The target was a bacterial ParE-like toxin domain-containing protein. Its site combined a hydrophobic patch, largely on strands, with an arginine-rich helix and neighbouring loops. The binder was an antibody Fv.

Target sequence: MNYRLRSYTLPSFWDAYRRLPERVKQQARESYEYFLSDPRHPSLDFKRVGQRRPVYSVRVNIDYRALGVLDSGEIVWFWIGPHDEYDRLLRRN

Starting design: VH: QVQLQESGPGLVKPSQTLSLTCSFSGFSLSTSAYAVGWIRQPSGKGLEWLAHIDYDDDTDYNPSLKSRLTISKDTSKNQVSLKITSVTAADTAVYFCARDHKYLYGIDSWGQGTLVTVSS VL: DIQMTQSTSSLSASVGDRVTITCRASQSIKGDLNWYQQKPGKAVKLLIYWASTLQSGVPSRFSGSGSGTDYTLTISSLQQEDFATYFCQQDYNLPLTFGQGTKLEIK

The two are predicted to dock like this:
Amino acid sequence: MNYRLRSYTLPSFWDAYRRLPERVKQQARESYEYFLSDPRHPSLDFKRVGQRRPVYSVRVNIDYRALGVLDSGEIVWFWIGPHDEYDRLLRRN
Amino acid sequence: QVQLQESGPGLVKPSQTLSLTCSFSGFSLSTSAYAVGWIRQPSGKGLEWLAHIDYDDDTDYNPSLKSRLTISKDTSKNQVSLKITSVTAADTAVYFCARDHKYLYGIDSWGQGTLVTVSS
Amino acid sequence: DIQMTQSTSSLSASVGDRVTITCRASQSIKGDLNWYQQKPGKAVKLLIYWASTLQSGVPSRFSGSGSGTDYTLTISSLQQEDFATYFCQQDYNLPLTFGQGTKLEIK
């Protein structure tokens, strides 16, 4: 079993990241540091949220989430943003 | 840089099968979050979404065209193909290949389109 | 199927004008509305998704608003390069459906 996840990002993730408030950008970097260290860190709440696809969520703070696709030990982050956009994306996935 | 390019026959006779190919670059369907699909525009008319296919072969079709459509992919060649059977003059249009983000909204990259005329 | 209606097929304007293009859905689409720009000889461009979110690289003079069934695209100060055809598209249900387009012409 490969314990470590390879992590990379799509351009769509960075487009969404640039729209974040600066405080949320800082919190996103802190969440990423936790994720690199241990994807199961309790503050992340790293879990599958996609019904049809292997889409996973991490918590940045109470109002913000990030989404990635997990496949074969690799996670591809495609979006980060507020809860109302997150709810729309969950309908699609 | 993302690019999509359509290739088609130009002219097809009624009742035949129309075959279209999309060649794309700057992304892949093998491990990415994208789908590739087809939209058409008859002369002087609006855009009509036809179909899309994603990296794990999940497909969706416009139900108004019933079972006349078949979408397929060749991931190793970065190609997506569309077939339309039993064509009529109503199938004359500019055909666009386009990329959809399977996990997000919006058709975010389009080809320039290729004209297909159905005429006897 | 959800029908998308752009009541104006052609609109004349001058550089510097504020322009508003409208789009109506046959049922509520809950903000799942995209706007596209089409120019002859060029690829169609996504401008706005989720009714009001600007696509990366789109100038800030473009904005979108609306909810439920009624949506608008606004260009706050028209530039020479903005003369094009504009389409709305709903992303709420399959099949994806488009408005018939509004052609923005130079006055």

Binder residues are marked HC (heavy chain) or LC (light chain), and unmarked residues belong to the target. Numbering is sequential along each chain and follows no antibody scheme. All structures and binding effects came from computation, not measurement.

At the start, CDR-H3 covered the patch: HC Y103 lay against R53, V55, V69 and F78, and HC L104 against F78, W79 and L89. LC W50 rested on the helix, where LC D32 and LC D91 formed salt bridges with R91 and R92, respectively. This design was the first reference.

## Round 1

Given HC L104D/Y105Q, the variant was expected to bind far more weakly than the reference. No reliable pose emerged. Aspartate put a charge where leucine had met F78, W79 and L89, while glutamine removed a ring from R88 and R92. Burying that charge was a plausible cost, though the edits were not separated.

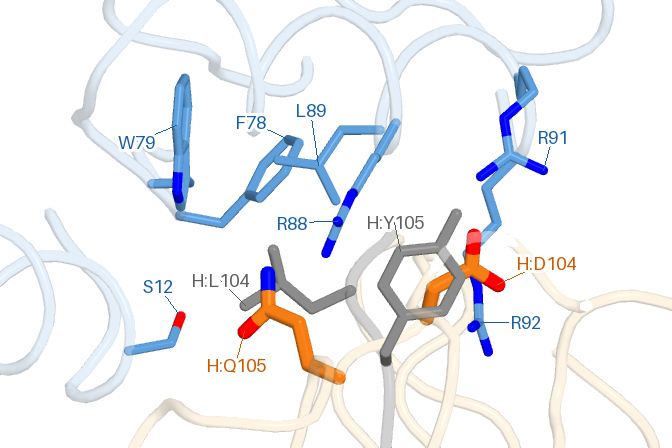
HC L104D/Y105Q laid onto the reference pose near F78, W79, L89 and R92, with old side chains gray, new ones orange and target residues blue. These views use one predicted model apiece and draw its polar contacts as dashes; the discussion ignores those that don't recur across predictions.

## Round 2

With HC Y103R, the complex was predicted to form far less readily. The variant could not be placed with confidence. Arginine probably suited the hydrophobic surface of V55, V69 and F78 poorly, and may have been repelled by R53.

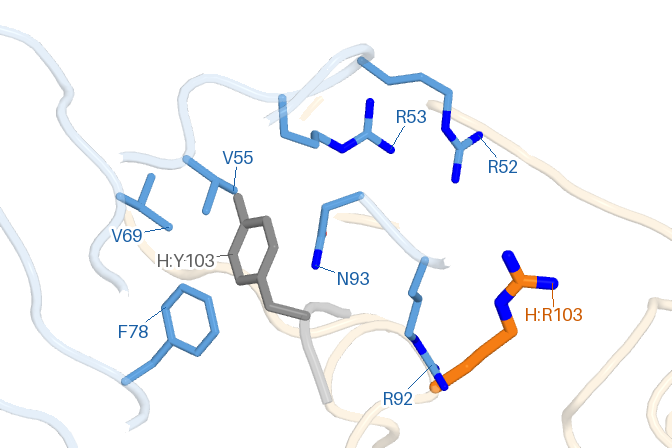
HC Y103R laid onto the reference pose near R53, V55, V69 and F78.

## Round 3

Here LC K30Y sharply lowered predicted binding. The CDR-L1 lysine had only grazed R88, and the variant had no dependable pose. So slight a contact did not explain the loss.

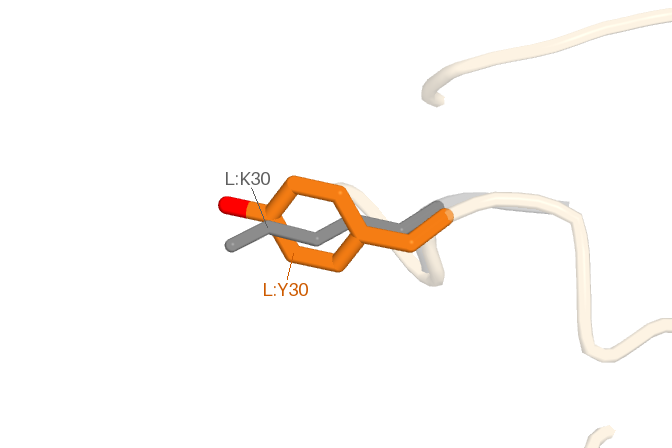
LC K30Y laid onto the reference pose, with no target residue close enough to draw.

## Round 4

The HC A33L variant was modelled to bind about as strongly as the reference. In CDR-H1, alanine had just reached L10, whereas leucine nestled against L10, V69, V76 and F78. LC D32 also gained a salt bridge to R92. The added contacts brought no clear advantage, and the edit was not kept.

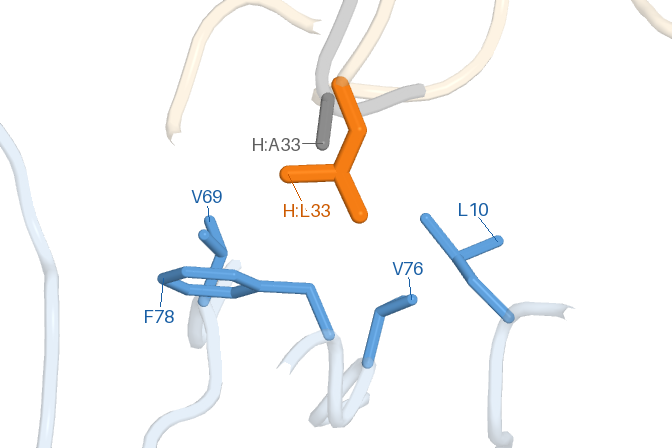
HC A33L beside L10, V69, V76 and F78.

## Round 5

For HC Y34F/Y105L, the predicted outcome was a large loss of affinity. HC Y34 had skimmed P11, and HC Y105 had leaned on R88 and R92. Without a trustworthy new pose or separate edits, the loss could not be assigned to either the missing hydroxyl or the missing ring.

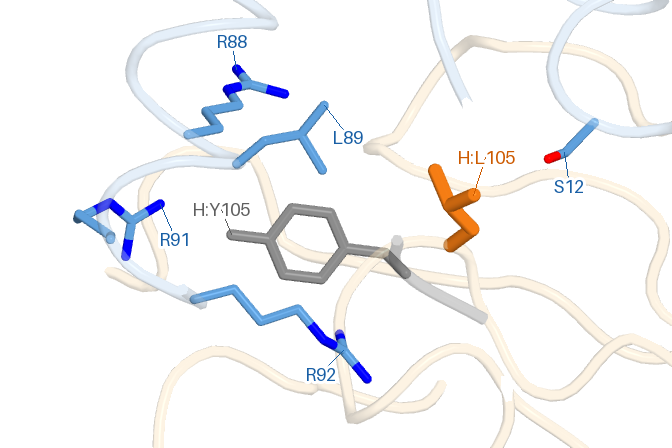
HC Y105L laid onto the reference pose near R88, L89 and R92.

## Round 6

Given HC S32R with LC T53K, the variant was expected to surpass the reference in binding. The serine had made no lasting contact, but arginine formed salt bridges with D71 and E74. The LC edit exchanged contact with R19 for a salt bridge to E85, and LC K30 gained a backbone hydrogen bond to R88. Either new charge pairing may have helped. This variant became the reference.

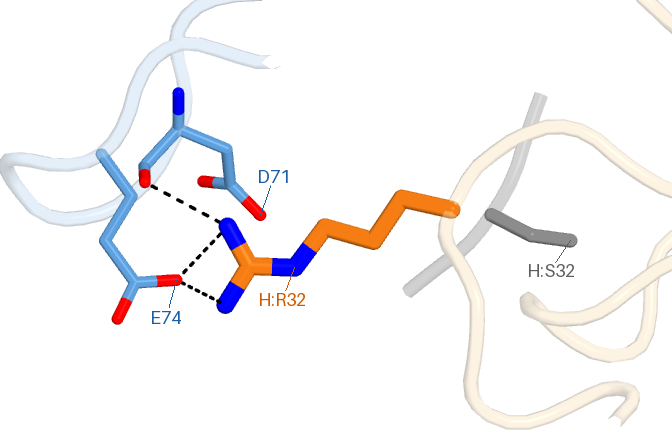
HC S32R beside D71 and E74.

## Round 7

With HC R32P and LC G31N, the complex was predicted to form about as readily. Proline gave up both salt bridges but sat against V69, D71 and V76, while asparagine lost glycine's backbone hydrogen bond to R88. Nonpolar contact may have offset the polar losses. The reference stayed.

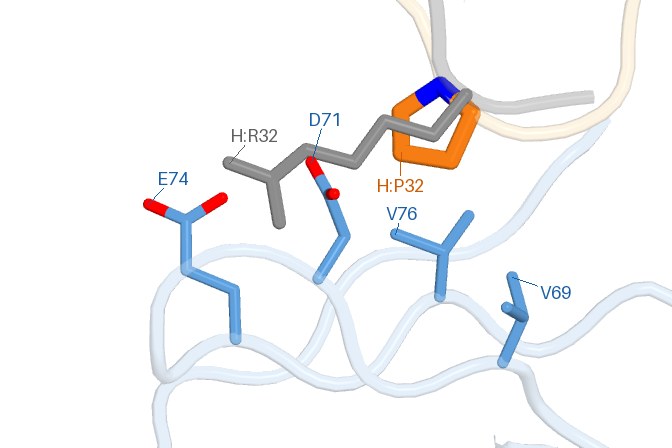
HC R32P beside V69, D71, E74 and V76.

## Round 8

Here LC G31I/L54W lowered computed binding. Isoleucine touched R88 but lost the backbone hydrogen bond to it, and LC W50 lost its contact with R88 too. Tryptophan, replacing a leucine with no steady partner, only brushed R19. The added bulk may have disturbed the fit around R88.

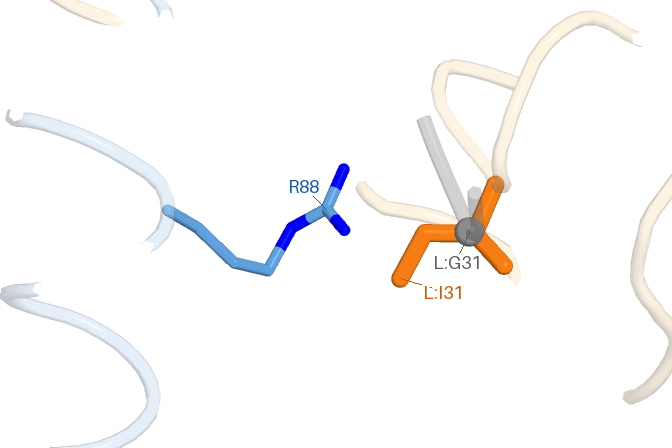
LC G31I beside R88.

## Round 9

The HC G106I variant was modelled to bind more strongly and became the reference. Neither residue contacted the target consistently. However, neighbouring HC Y105 gained hydrogen bonds to R53 and the backbone of R92, while HC K102 stopped packing against R53. The benefit was probably indirect, perhaps because replacing flexible glycine restricted the shape of CDR-H3.

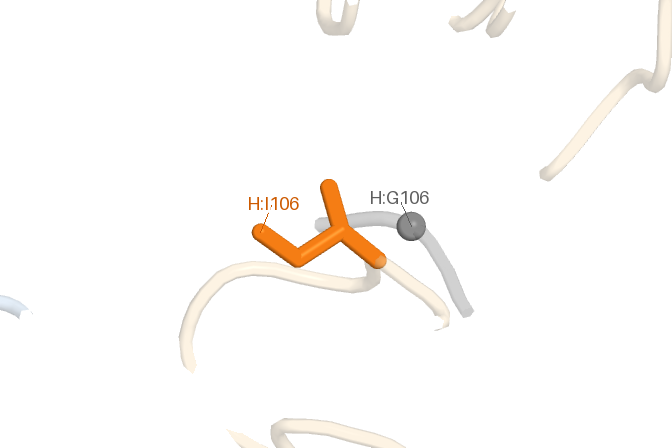
HC G106I, with no target residue close enough to draw.

## Round 10

For HC Y105S with LC K53T, the prediction was little change in affinity. Serine lost the tyrosine's hydrogen bonds and scarcely reached R92, and threonine left E85 for R19. LC Y92 gained a backbone hydrogen bond to R92, but the contacts did not fully explain this tolerance. Neither edit was kept.

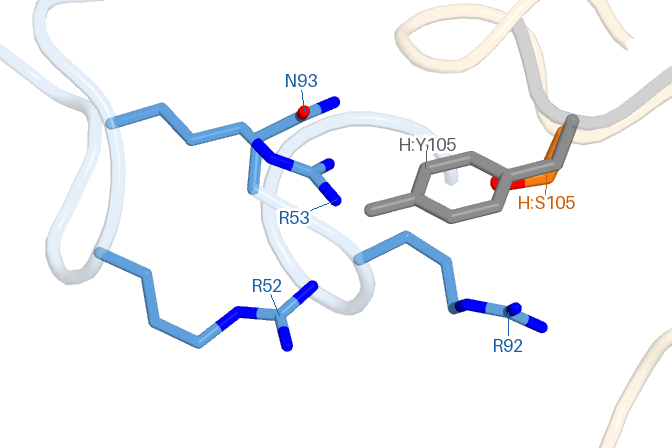
HC Y105S near R52, R53, R92 and N93.

## Round 11

Given HC K102I/Y105F, the variant was expected to bind better than the reference, and replaced it. Isoleucine lay against R53, where lysine had made a backbone hydrogen bond but also brought a like charge close. Phenylalanine gave up the tyrosine's hydrogen bonds and rested on R92 and N93. In CDR-H2, HC D54 gained a salt bridge to R53, and HC D58 to both R52 and R53. Relief of repulsion plausibly contributed, though neither edit was tested alone.

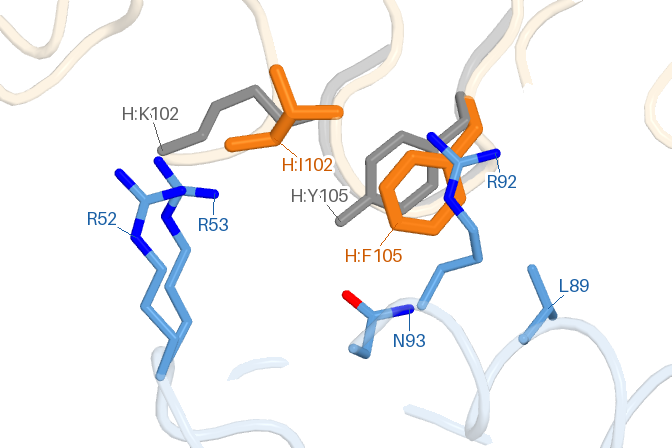
HC K102I/Y105F near R52, R53, L89, R92 and N93.

## Round 12

With HC Y55E and LC D32E, the complex was predicted to form less readily. The HC edit removed a hydrogen bond to R53 and offered no stable contact in return. LC D32 had paired with R88, R91 and R92, but the longer glutamate missed R91, and LC G31 lost its bond to R88. Negative charge alone seemed insufficient without suitable geometry.

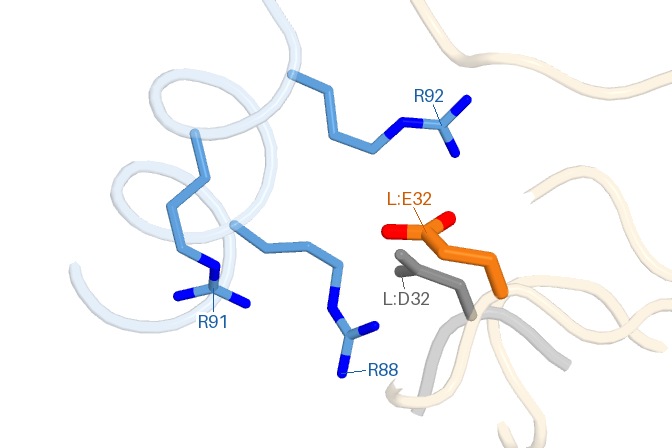
LC D32E beside R88, R91 and R92.

## Round 13

Here HC D58I with LC K53Y kept predicted binding roughly steady. Isoleucine lost the salt bridges to R52 and R53. Tyrosine replaced the salt bridge to E85 with a hydrogen bond and lay against both E85 and R19, which may have compensated. The reference was unchanged.

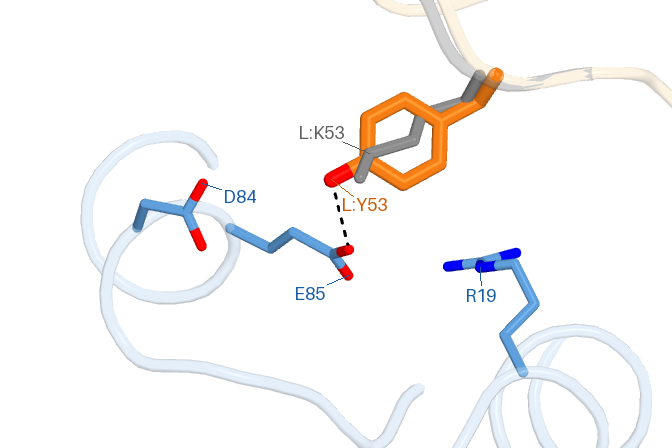
LC K53Y near R19, D84 and E85.

## Round 14

The variant with HC H101L and LC Y92W was modelled to bind less strongly. Histidine had hydrogen-bonded to S12 and touched F78, whereas leucine merely grazed S12. Tryptophan made fuller contact with R92 than tyrosine had, but HC D58 lost R52 and HC I102 lost R53. Losing the histidine's contacts was one possible cause.

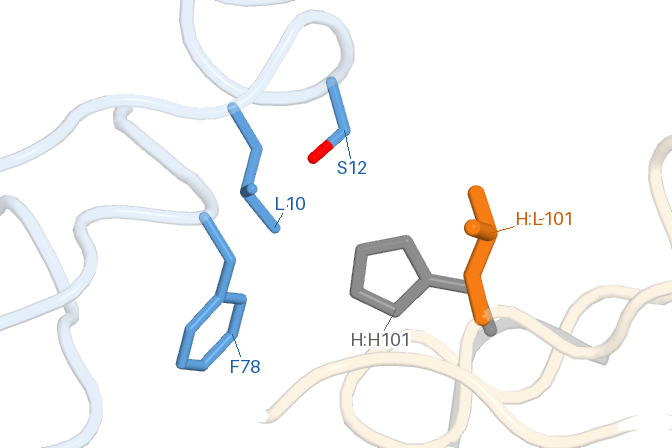
HC H101L near L10, S12 and F78.

## Round 15

For HC Y34R/I102L, the predicted outcome was a large drop in affinity. Arginine lost the tyrosine's faint contacts with L10 and P11, leucine still met R53, and HC Y103 lost V55. These modest changes did not account for the size of the drop.

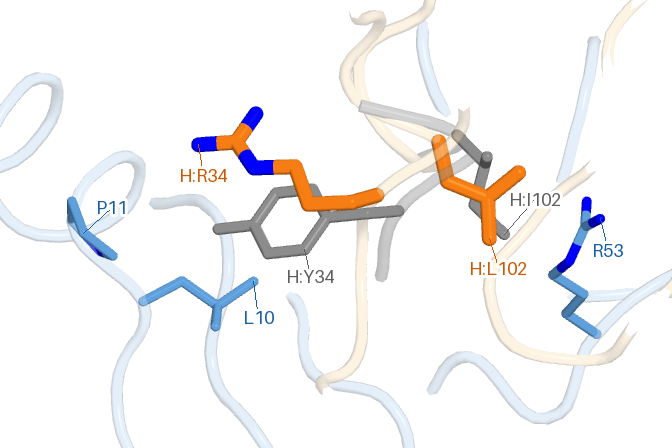
HC Y34R/I102L near L10, P11 and R53.

## Round 16

Given HC F105E, the variant was expected to fall short of the reference in binding. Glutamate formed salt bridges with R52 and R92 but lost the ring's contact with N93. HC D58 lost its bridge to R52, and LC L54 a backbone hydrogen bond to R19. The new acid may have competed for an arginine that already had a partner.

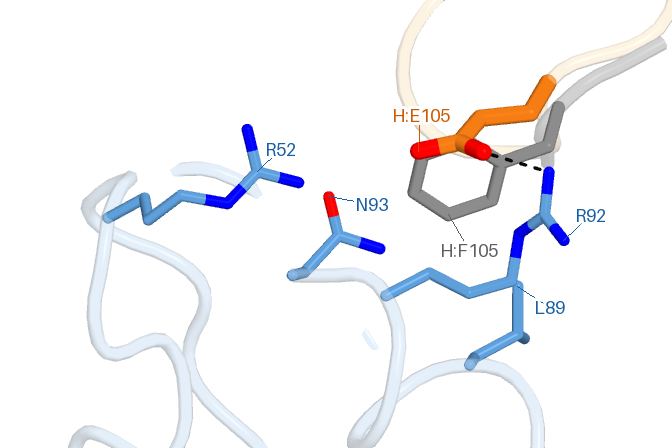
HC F105E near R52, L89, R92 and N93.

## Round 17

With HC D54T and LC Y49K, the complex was predicted to form more readily, and both edits were kept. Threonine gave up a salt bridge to R53, and the framework lysine lost the tyrosine's hydrogen bond to R19. Elsewhere, HC F105 gained contact with L89, and LC S56 with D15. The edited residues' own contacts did not explain the gain, which may have reflected a small resettling of the interface.

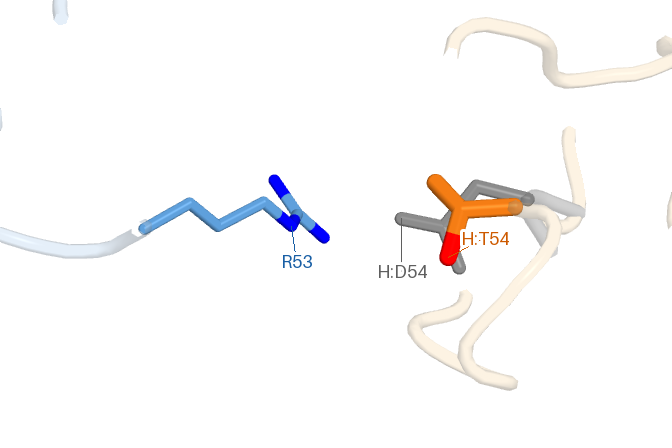
HC D54T beside R53.

## The best design

The round 17 variant ranked highest, with predicted binding far better than the start. It carried HC S32R/D54T/K102I/Y105F/G106I and LC Y49K/T53K.

Final design: VH: QVQLQESGPGLVKPSQTLSLTCSFSGFSLSTRAYAVGWIRQPSGKGLEWLAHITYDDDTDYNPSLKSRLTISKDTSKNQVSLKITSVTAADTAVYFCARDHIYLFIIDSWGQGTLVTVSS VL: DIQMTQSTSSLSASVGDRVTITCRASQSIKGDLNWYQQKPGKAVKLLIKWASKLQSGVPSRFSGSGSGTDYTLTISSLQQEDFATYFCQQDYNLPLTFGQGTKLEIK

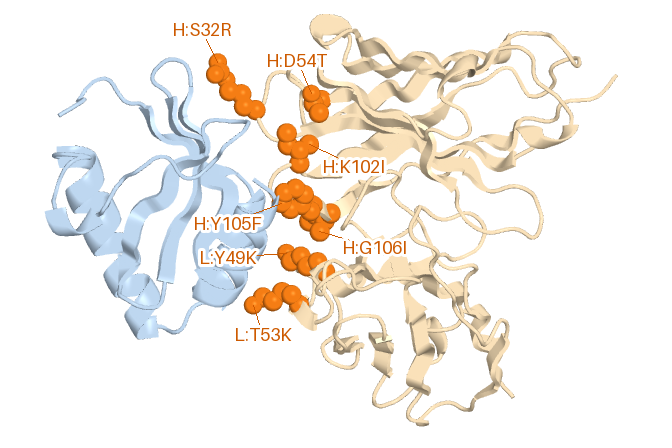
The final complex, with the target pale blue, the binder pale orange and side chains that differ from the start as orange spheres.

## What the predictions favored

The predictions favored a hydrophobic CDR-H3 centre, with tyrosine at HC 103 over V55, V69 and F78, leucine at HC 104 against F78, W79 and L89, and histidine alongside at HC 101 to bond with S12. Isoleucine at HC 106 helped without a steady contact of its own. The best design also had uncharged isoleucine at HC 102 and phenylalanine at HC 105, although serine at HC 105 was tolerated in one pairing.

Around that centre, they favored well-placed complementary charges: aspartates at LC 32 and LC 91 for the helix arginines, and at HC 56 and HC 58 for the R52 and R53 loop. Basic residues at HC 32 and LC 53 faced D71 and E85, respectively. Those two positions and HC 58 also accepted uncharged replacements in paired edits.

The predictions argued against arginine at HC 103, glutamate at HC 105 and tyrosine at LC 30. Paired edits gave less certain warnings against charge at HC 104, isoleucine at LC 31, a longer acid at LC 32, and replacing HC Y34 or HC H101. Extra contacts or salt bridges did not by themselves ensure better predicted binding.